The binder covers a largely hydrophobic surface of an alpha/beta hydrolase family protein from Roseomonas sp. TAS13, made up of a beta strand near the N terminus, an adjacent helix and the surrounding loops.

Target sequence: MLLGWSHGGSTVLAAANRAFGPVPEGLVRGAVALYPGCVRVGRALPPFDPASPVLMLLGGADGWTPARFCEALARRAGERPGPSVESVTYPGAEHGFDQPHMPVRELSGMAITPKGDGRVRMGTDASARADALRQVAAFLARLPPGGQE

Starting binder, a 64-residue minibinder: MTEKELEELFDLAWDFIENITDKTEEEAKELQEEINKKEPKYMFMAFPSGKKKPGGLYIPINLD

Predicted complex (target, then binder):
Amino acid sequence: MLLGWSHGGSTVLAAANRAFGPVPEGLVRGAVALYPGCVRVGRALPPFDPASPVLMLLGGADGWTPARFCEALARRAGERPGPSVESVTYPGAEHGFDQPHMPVRELSGMAITPKGDGRVRMGTDASARADALRQVAAFLARLPPGGQE
Amino acid sequence: MTEKELEELFDLAWDFIENITDKTEEEAKELQEEINKKEPKYMFMAFPSGKKKPGGLYIPINLD
């Protein structure tokens, strides 16, 4: 089971992606990515080919890793046979919305911003955080019993 | 895994993320080693952005 945030979420998607090379059978039983970057994986050939069920949790107001690219990734993966690829988008939620007790604020000097100006908004959305925890718990509960639990 | 256990894990992960923000790669690796000793049921891995400024050192966590 892999879990990652932001760039770590992008890494989780890559680690599960058989398009990048063999993923040992049973090694990744499920992947959860919080606001991963989906632009490059979404346009890559061969297409995203996950070795396990995938859940992506996305901020609808996220200006660092915009949700629409991950939503498109999930739709395209759903057009192919294979493990489920699901996304949940929280309207109004920013990057880092599951961070506890952090006011939404603008950061500067950040890497790889869509506008190229190094500025992004981040911060807590308490209701999105609470629902994300529920969604992850439910996702884990419905993973196949691989006999490795 | 219960919602409560996940909340504790998310809080632990964010505490780690916040502690490694503005750290050098070497300092972040030391903190990663410390948390992995303290929490051996997880494998925390900090992923630097590859830029000089911190862009989001975040953790893929293997829950197996």
């Amino acid at each position: 089971m892999l879990l990652g945030w932001s760039h770590g979420g992008s890494t989780v998607l890559a680690a599960a992606n058989r398009a990048f090379g063999p993923v040992p059978e049973g090694l990744v039983r499920g992947a959860v990515a919080l606001y991963p970057g989906c632009v490059r994986v979404g346009r890559a050939l061969p297409p995203f080919d996950p070795a396990s069920p995938v859940l992506m949790l996305l901020g609808g107001a996220d200006g660092w890793t915009p949700a629409r690219f991950c939503e498109a990734l999930a739709r395209r993966a759903g057009e192919r046979p294979g493990p489920s690829v699901e996304s949940v988008t929280y309207p109004g939620a920013e990057h880092g919305f599951d961070q506890p007790h952090m006011p939404v604020r603008e950061l500067s000097g950040m890497a790889i911003t869509p506008k190229g100006d190094g500025r992004v908004r981040m911060g807590t959305d308490a209701s999105a955080r609470a629902d994300a925890l529920r969604q992850v718990a439910a996702f884990l509960a419905r993973l196949p019993p691989g006999g490795q639990e | 895994m219960t919602e409560k256990e996940l909340e504790e894990l998310f809080d632990l992960a964010w505490d780690f993320i916040e502690n490694i923000t503005d750290k050098t790669e070497e300092e972040a690796k030391e903190l990663q080693e410390e948390i992995n000793k303290k929490e051996p049921k997880y494998m925390f891995m900090a992923f630097p952005s590859g830029k000089k400024k911190p862009g989001g050192l975040y953790i893929p966590i293997n829950l197996d």

The binder's first helix lies across the target's W5 and its helix around L133, while the binder's second strand pairs with the target's strand at L3. Each variant is compared with the template, the best design up to that point, and every change is to a binder residue. All structures and outcomes here are computed, not measured in an assay.

## Variant 1: positions 13, 47, 58 and 62

The changes are A13->T + F47->Y + Y58->R + N62->H. In the template, A13 rests on target W5, F47 on target T11 and Y58 on target W5 and S6, while N62 grazes target M1 and L2. The predicted outcome is a less stable complex.

T13 keeps its contact and Y47 gains a hydrogen bond to target T11, but R58 and H62 only brush the surface, and binder F10 loses target L3. Reduced hydrophobic packing may outweigh the new bond, though no one change can be blamed.

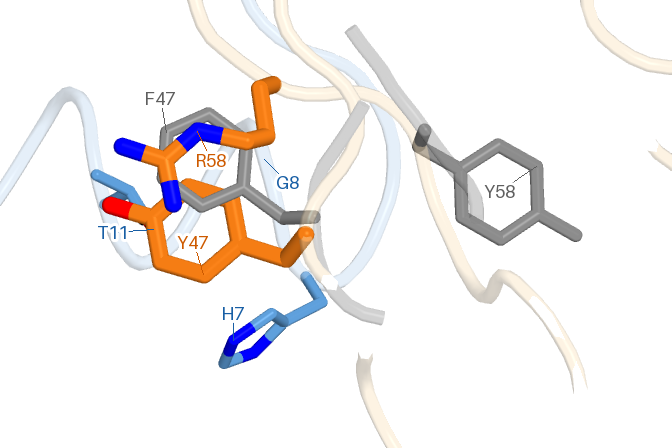
Y58->R and F47->Y near target H7, G8 and T11, with the old binder overlaid on the new pose, old side chains in gray, new ones in orange and target residues in blue. Each close-up shows one of several predicted models, with close polar atoms joined by dashes; the text counts only contacts that most of the models share.

## Variant 2: position 58

Introduce Y58->W, enlarging the ring that lies against target W5 and S6, and what you get is no real shift in predicted binding.

The pose moves, leaving W58 in faint contact with target L2 and L3, and binder K52 meets target M110. The tyrosine's original packing seems dispensable.

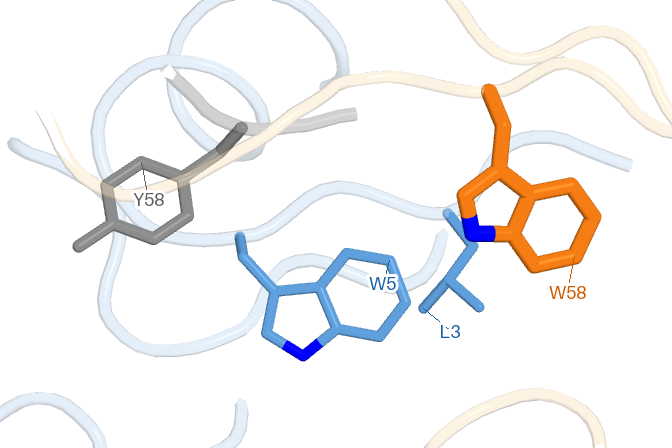
Y58->W with target L3 and W5, the old binder overlaid on the new pose.

## Variant 3: position 51

The change is K51->E, a charge reversal in a loop residue that leans on target A111. The binder's modelled hold is neither tighter nor looser.

E51 only skims A111. Elsewhere, binder L57 gains a backbone hydrogen bond to target W5, and binder Y58 reaches target L2 and V12. Alanine offers no charge to pair with, which may explain the indifference.

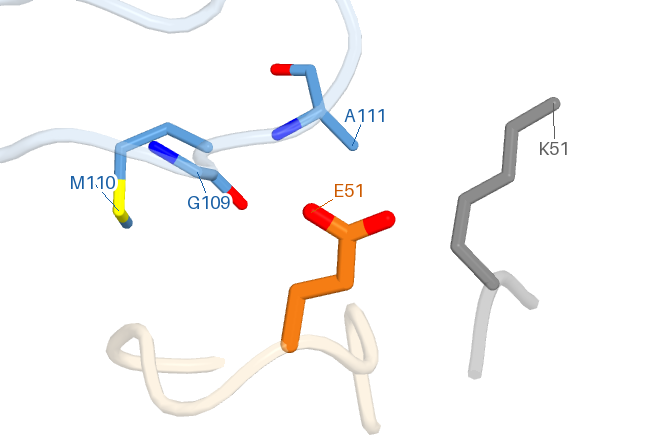
K51->E beside target G109, M110 and A111, the old binder overlaid on the new pose.

## Variant 4: positions 6, 9, 58 and 63

Next comes L6->F + L9->R + Y58->L + L63->D. L6 sits against target V136, A137 and L140, L9 grazes target L3, Y58 covers target W5 and S6, and L63 both touches target M1 and bonds to its backbone. For this set, predicted binding is much lower.

No reliable pose emerges, so new contacts cannot be read. Placing charges at 9 and 63, next to nonpolar target residues, is a plausible cause, as is the added bulk at 6.

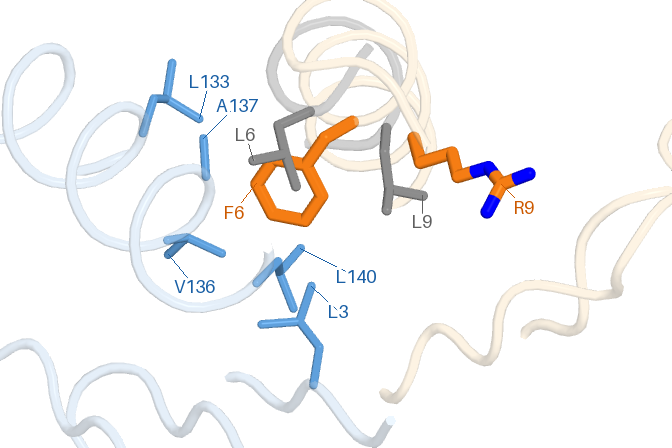
L6->F and L9->R with target L3, L133, V136, A137 and L140.

## Variant 5: position 6

L6->V shortens the side chain that meets target V136, A137 and L140. Predicted affinity, with the template as reference, is maintained.

The pose shifts, V6 trades target L140 for L133, and binder F10 picks up target V136. The helix apparently repacks around a smaller hydrophobic residue at little cost.

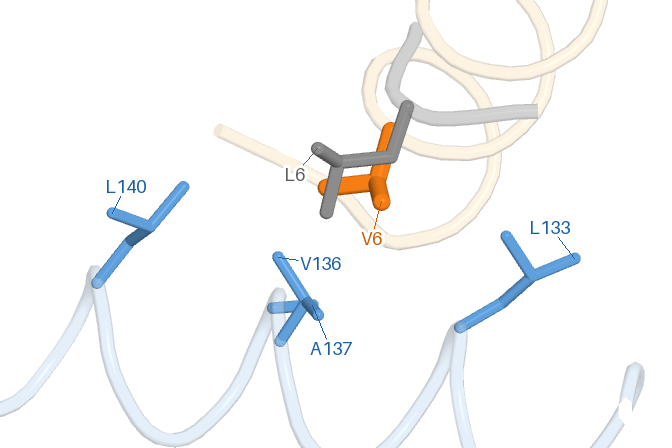
L6->V against target L133, V136, A137 and L140.

## Variant 6: position 55

G55->K adds a long, charged side chain at a loop position that just reaches target W64 and M110. The computed outcome is an essentially unchanged complex.

K55 finds no lasting partner on the target, and probably sits in solvent.

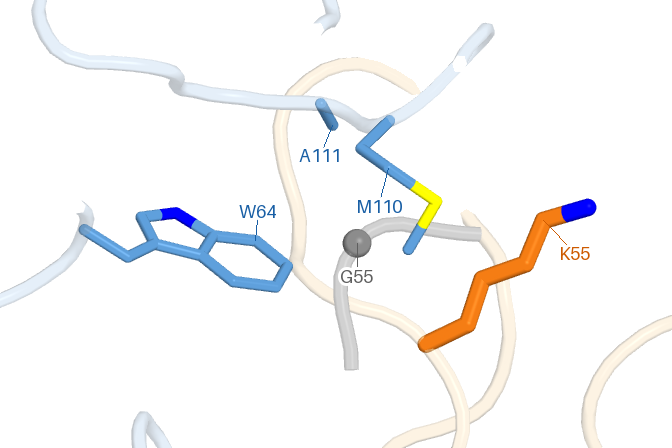
G55->K near target W64, M110 and A111.

## Variant 7: position 10

F10 nestles among target L3, W5, L34, D98 and L133. Introduce F10->W and predicted binding stays about where it was.

W10 keeps those neighbors, adds target V136 and hydrogen-bonds to target D98, while binder L57 and I59 gain backbone bonds to the target strand. The site evidently has room for either ring. The contacts do not explain why these additions bring no benefit, and the template keeps F10.

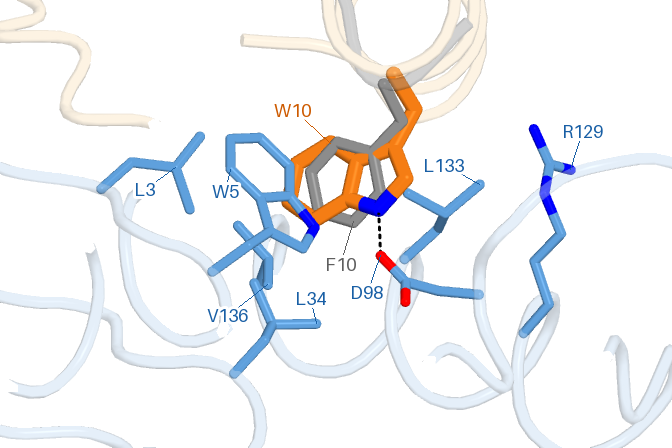
F10->W among target L3, W5, L34, D98, R129, L133 and V136.

## Variant 8: positions 6, 45, 51 and 59

The changes are L6->F + M45->R + K51->N + I59->L. L6 contacts target V136, A137 and L140, M45 has no regular partner, K51 contacts target A111, and I59 lightly touches target L3, G4 and W5. The predicted hold is looser.

F6 keeps the leucine's partners, R45 stays clear of the target, N51 skims the loop around target A111, and L59 forms a backbone bond with target L3. Little is visibly lost, so the contacts leave the decline unexplained.

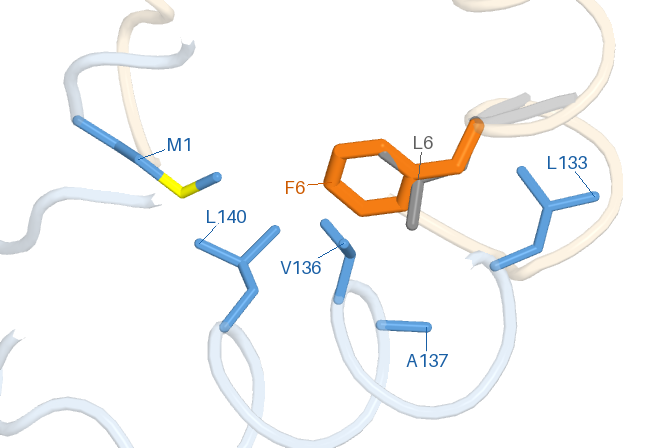
L6->F with target M1, L133, V136, A137 and L140.

## Variant 9: position 60

P60 lies in the binder's second strand, in slight contact with target L3, G4, G8 and V12. For P60->V, predicted binding is higher.

V60 settles against target L2, binder L57 forms a backbone bond with target W5, and binder F47 and Y58 gain target G8 and T11, respectively. Proline lacks a backbone NH and fits poorly in most strands, whereas valine favors them, so a more regular strand is the likely reason. This variant becomes the template.

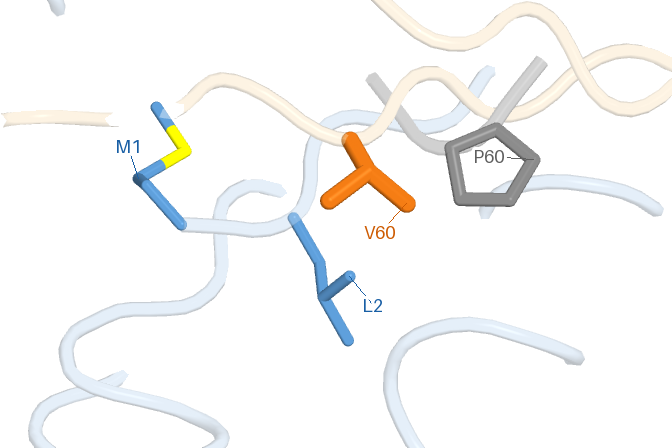
P60->V beside target M1 and L2, the old binder overlaid on the new pose.

## Variant 10: positions 1, 6, 11 and 53

This variant carries M1->L + L6->T + D11->F + K53->L. Binder M1 touches target L140, L6 touches target V136, A137 and L140, D11 forms a salt bridge with target R129, and K53 grazes target A111 and I112. Relative to the template, predicted affinity decreases sharply.

L1 keeps its contact and L53 finds target W64, but the more polar T6 reaches only target L133 and V136. F11 lies on target P100, giving up the salt bridge, and binder D64 loses its own bridge to target R29. The lost charge pairing is a reasonable suspect, though it is not tested alone.

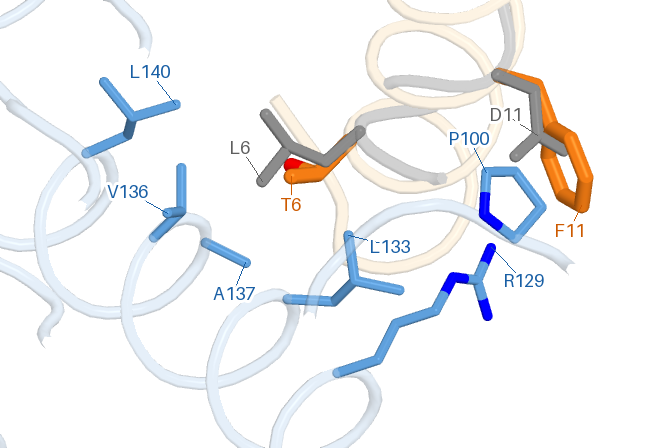
L6->T and D11->F with target P100, R129, L133, V136, A137 and L140.

## Variant 11: position 25

E25->F alters a residue in the binder's second helix that makes no consistent contact with the target. The outcome is a complex of about the same predicted stability.

F25 is also out of reach. The backbone bond from binder L57 to target W5 disappears without evident cost, which suggests that it matters little by itself.

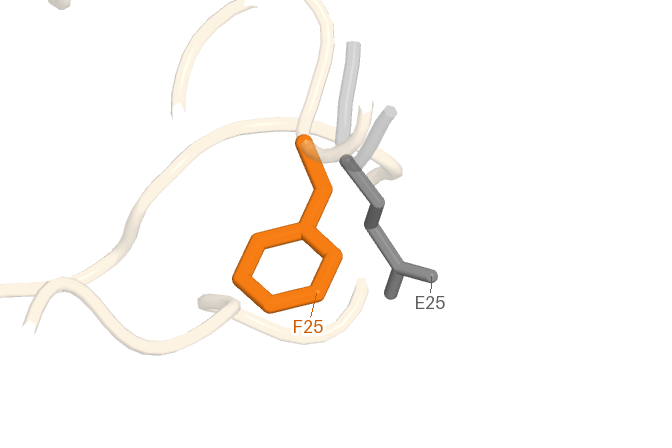
E25->F, with no target residue close enough to be drawn.

## Variant 12: position 45

M45, in the binder's first strand, also lies away from the interface. Introduce M45->R and you get no appreciable shift in modelled binding.

R45 does not engage the target either. This change is therefore an unlikely cause of the decline in variant 8, although the template differed then.

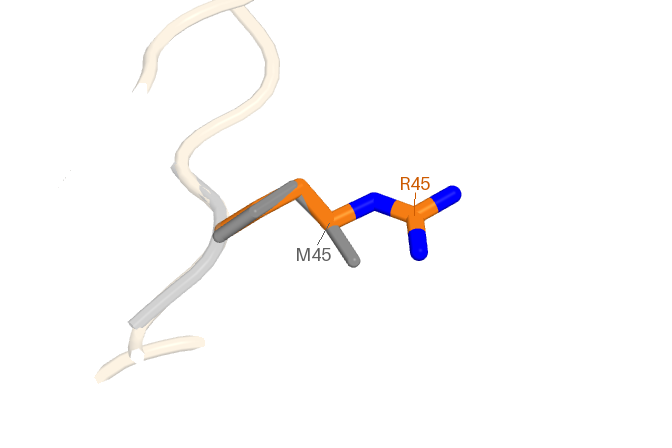
M45->R, with no target residue near enough to appear.

## Variant 13: position 6

The change is L6->I, a reshaping of the side chain facing target V136, A137 and L140. The expected hold on the target is no tighter and no looser.

Like valine, I6 exchanges target L140 for L133 and lets binder F10 reach target V136. These branched aliphatic residues appear interchangeable here, and the template keeps L6.

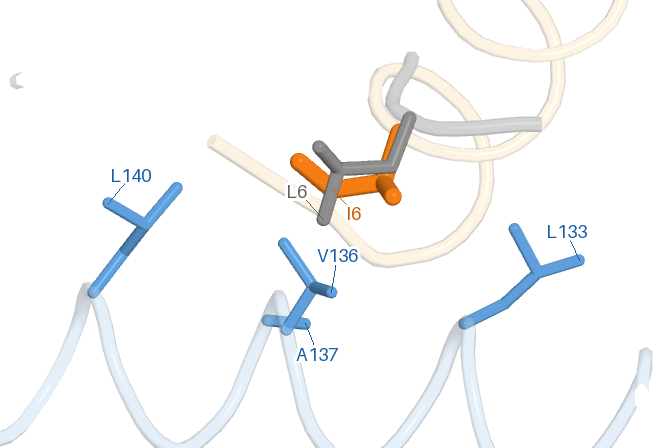
L6->I against target L133, V136, A137 and L140.

## Variant 14: position 59

In the template, I59 lies against target W5 while its backbone bonds to target L3. For I59->L, computed binding is higher.

L59 still covers W5, but its backbone now bonds to W5 as well. Binder L57 bonds to the backbone of target H7 and contacts S6, binder Y58 meets target H7, and binder F47 lets go of target H7, G8 and T11. The strand seems to slide into a better register. The same change was part of variant 8, where it bonded to L3, so the benefit may depend on V60 or may have been masked there. L59 is carried forward.

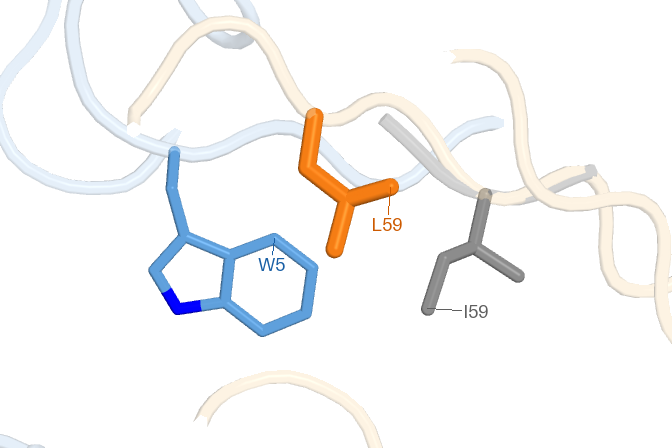
I59->L at target W5, the old binder overlaid on the new pose.

## Variant 15: positions 6, 43, 52 and 53

The changes are L6->V + M43->T + K52->R + K53->P. L6 contacts target V136, A137 and L140, M43 is off the interface, and K52 and K53 brush target A111 and M110, respectively. Predicted affinity increases over that of the template.

V6 again takes up target L133, V136 and A137, and binder F10 gains V136. T43, R52 and P53 make no persistent target contact. Proline might stiffen the loop, but the contacts do not identify the source of the gain, and L6->V alone was neutral in the starting design. All four changes enter the template.

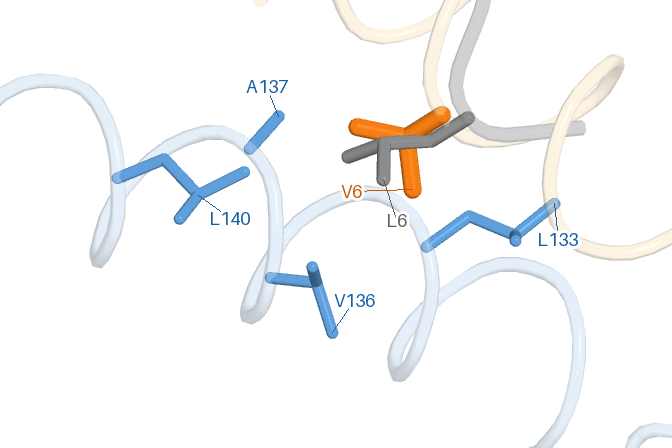
L6->V beside target L133, V136, A137 and L140.

## Variant 16: positions 11, 13, 59 and 64

Here the changes are D11->Y + A13->V + L59->V + D64->E. D11 pairs with target R129, A13 and L59 flank target W5, and D64 holds target M1 and forms a salt bridge with target R29. The set is predicted to destabilize the complex severely.

The pose shifts. Y11 moves to target P100 and E64 to target G146, abandoning both salt bridges. V13 and V59 still touch W5, but the backbone of V59 reverts to target L3. Binder W14 loses target W5, and binder E18 loses its hydrogen bond to target Q99. The damage probably comes from several of these losses together.

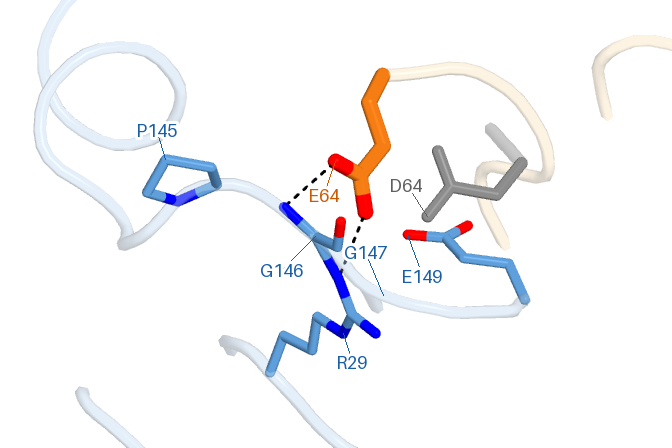
D64->E with target R29, P145, G146, G147 and E149, the old binder overlaid on the new pose.

## Variant 17: positions 1, 18, 59 and 63

Binder M1 touches target L140, E18 hydrogen-bonds to target Q99, L59 pairs with target W5, and L63 pairs with target M1 and touches L140. Introduce M1->Q + E18->I + L59->I + L63->M and the prediction is a decline in binding.

Q1 retains its contact, but I18 cannot make the bond to Q99. I59 and M63 keep side-chain contact with target W5 and M1 while losing their backbone bonds, and binder L57 releases target S6 and H7. Frayed strand pairing is a likely cause, consistent with the preference for leucine over isoleucine in variant 14.

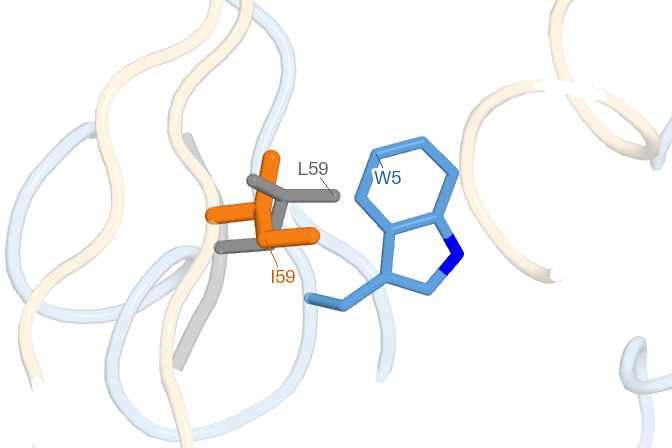
L59->I at target W5.

## Variant 18: position 62

The change is N62->D, which puts a charge on a strand residue lying against target L2. The predicted hold is much the same.

D62 keeps that contact. The two side chains are nearly identical in shape, and the charge presumably stays exposed to water. The template retains N62.

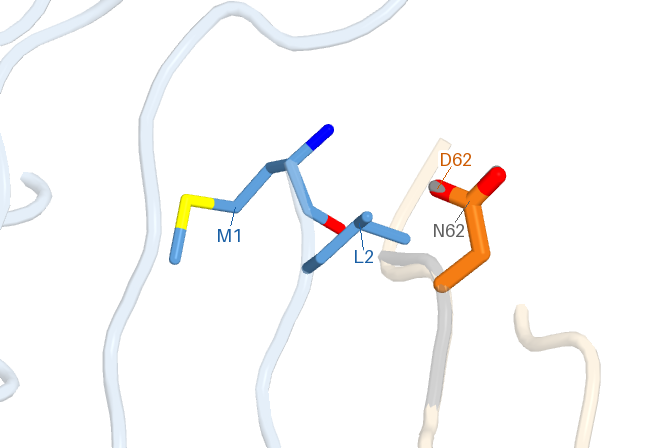
N62->D beside target M1 and L2.

## Variant 19: positions 3, 6, 11 and 13

E3->Y + V6->Y + D11->W + A13->L enlarges four residues in the binder's first helix. E3 contacts target L133 and R134, V6 contacts target L133, V136 and A137, D11 pairs with target R129, and A13 rests on target W5. For this combination, predicted binding is far lower.

The binder can no longer be placed with confidence. Crowding along a closely fitted helix face, together with removal of the acid at 11, is a plausible explanation.

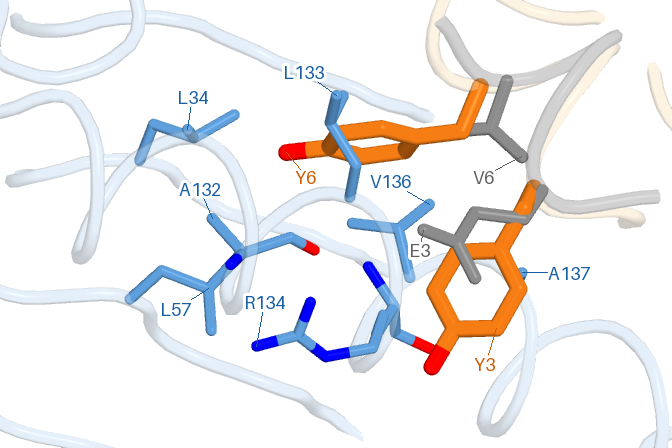
V6->Y and E3->Y near target L133, R134, V136 and A137, the variant overlaid on the template's pose.

## What the predictions favor

The best design overall is variant 15, which carries L6->V + M43->T + K52->R + K53->P + I59->L + P60->V. Its interface is modelled with confidence, and it is predicted to bind far better than the starting design.

Final binder: MTEKEVEELFDLAWDFIENITDKTEEEAKELQEEINKKEPKYTFMAFPSGKRPPGGLYLVINLD

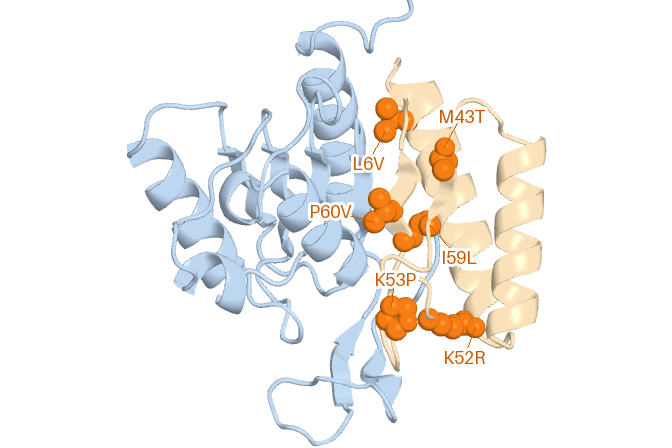
The whole final complex, with the target in pale blue, the binder in pale orange and the side chains that differ from the start as orange spheres.

The predictions favor a binder strand that pairs closely with the target's N-terminal segment, with the backbones of binder L57, L59, I61 and L63 bonding to target H7, W5, L3 and M1. The clearest gains come from valine in place of proline at 60, finally lying against target G8, T11 and V12, and from leucine at 59 over target W5.

On the binder's helix, they favor a large aromatic residue at 10, either phenylalanine or tryptophan, and leucine, isoleucine or valine at 6. Binder W14, never varied, spans target W5 and the loop around D98. Acidic residues line the rim, with binder E7 and D11 at target R129, E18 at target Q99 and D64 at target R29.

Aromatic replacements for D11, anything larger than alanine at 13, and aromatic or polar residues at 6 appear only in variants predicted to be weaker. They are best avoided, with the caveat that each came alongside other changes. Single changes at binder positions 25, 45, 51, 55, 58 and 62 make little predicted difference. Above all, the models favor keeping the strand in register, the helix face snug and hydrophobic, and the salt bridges intact.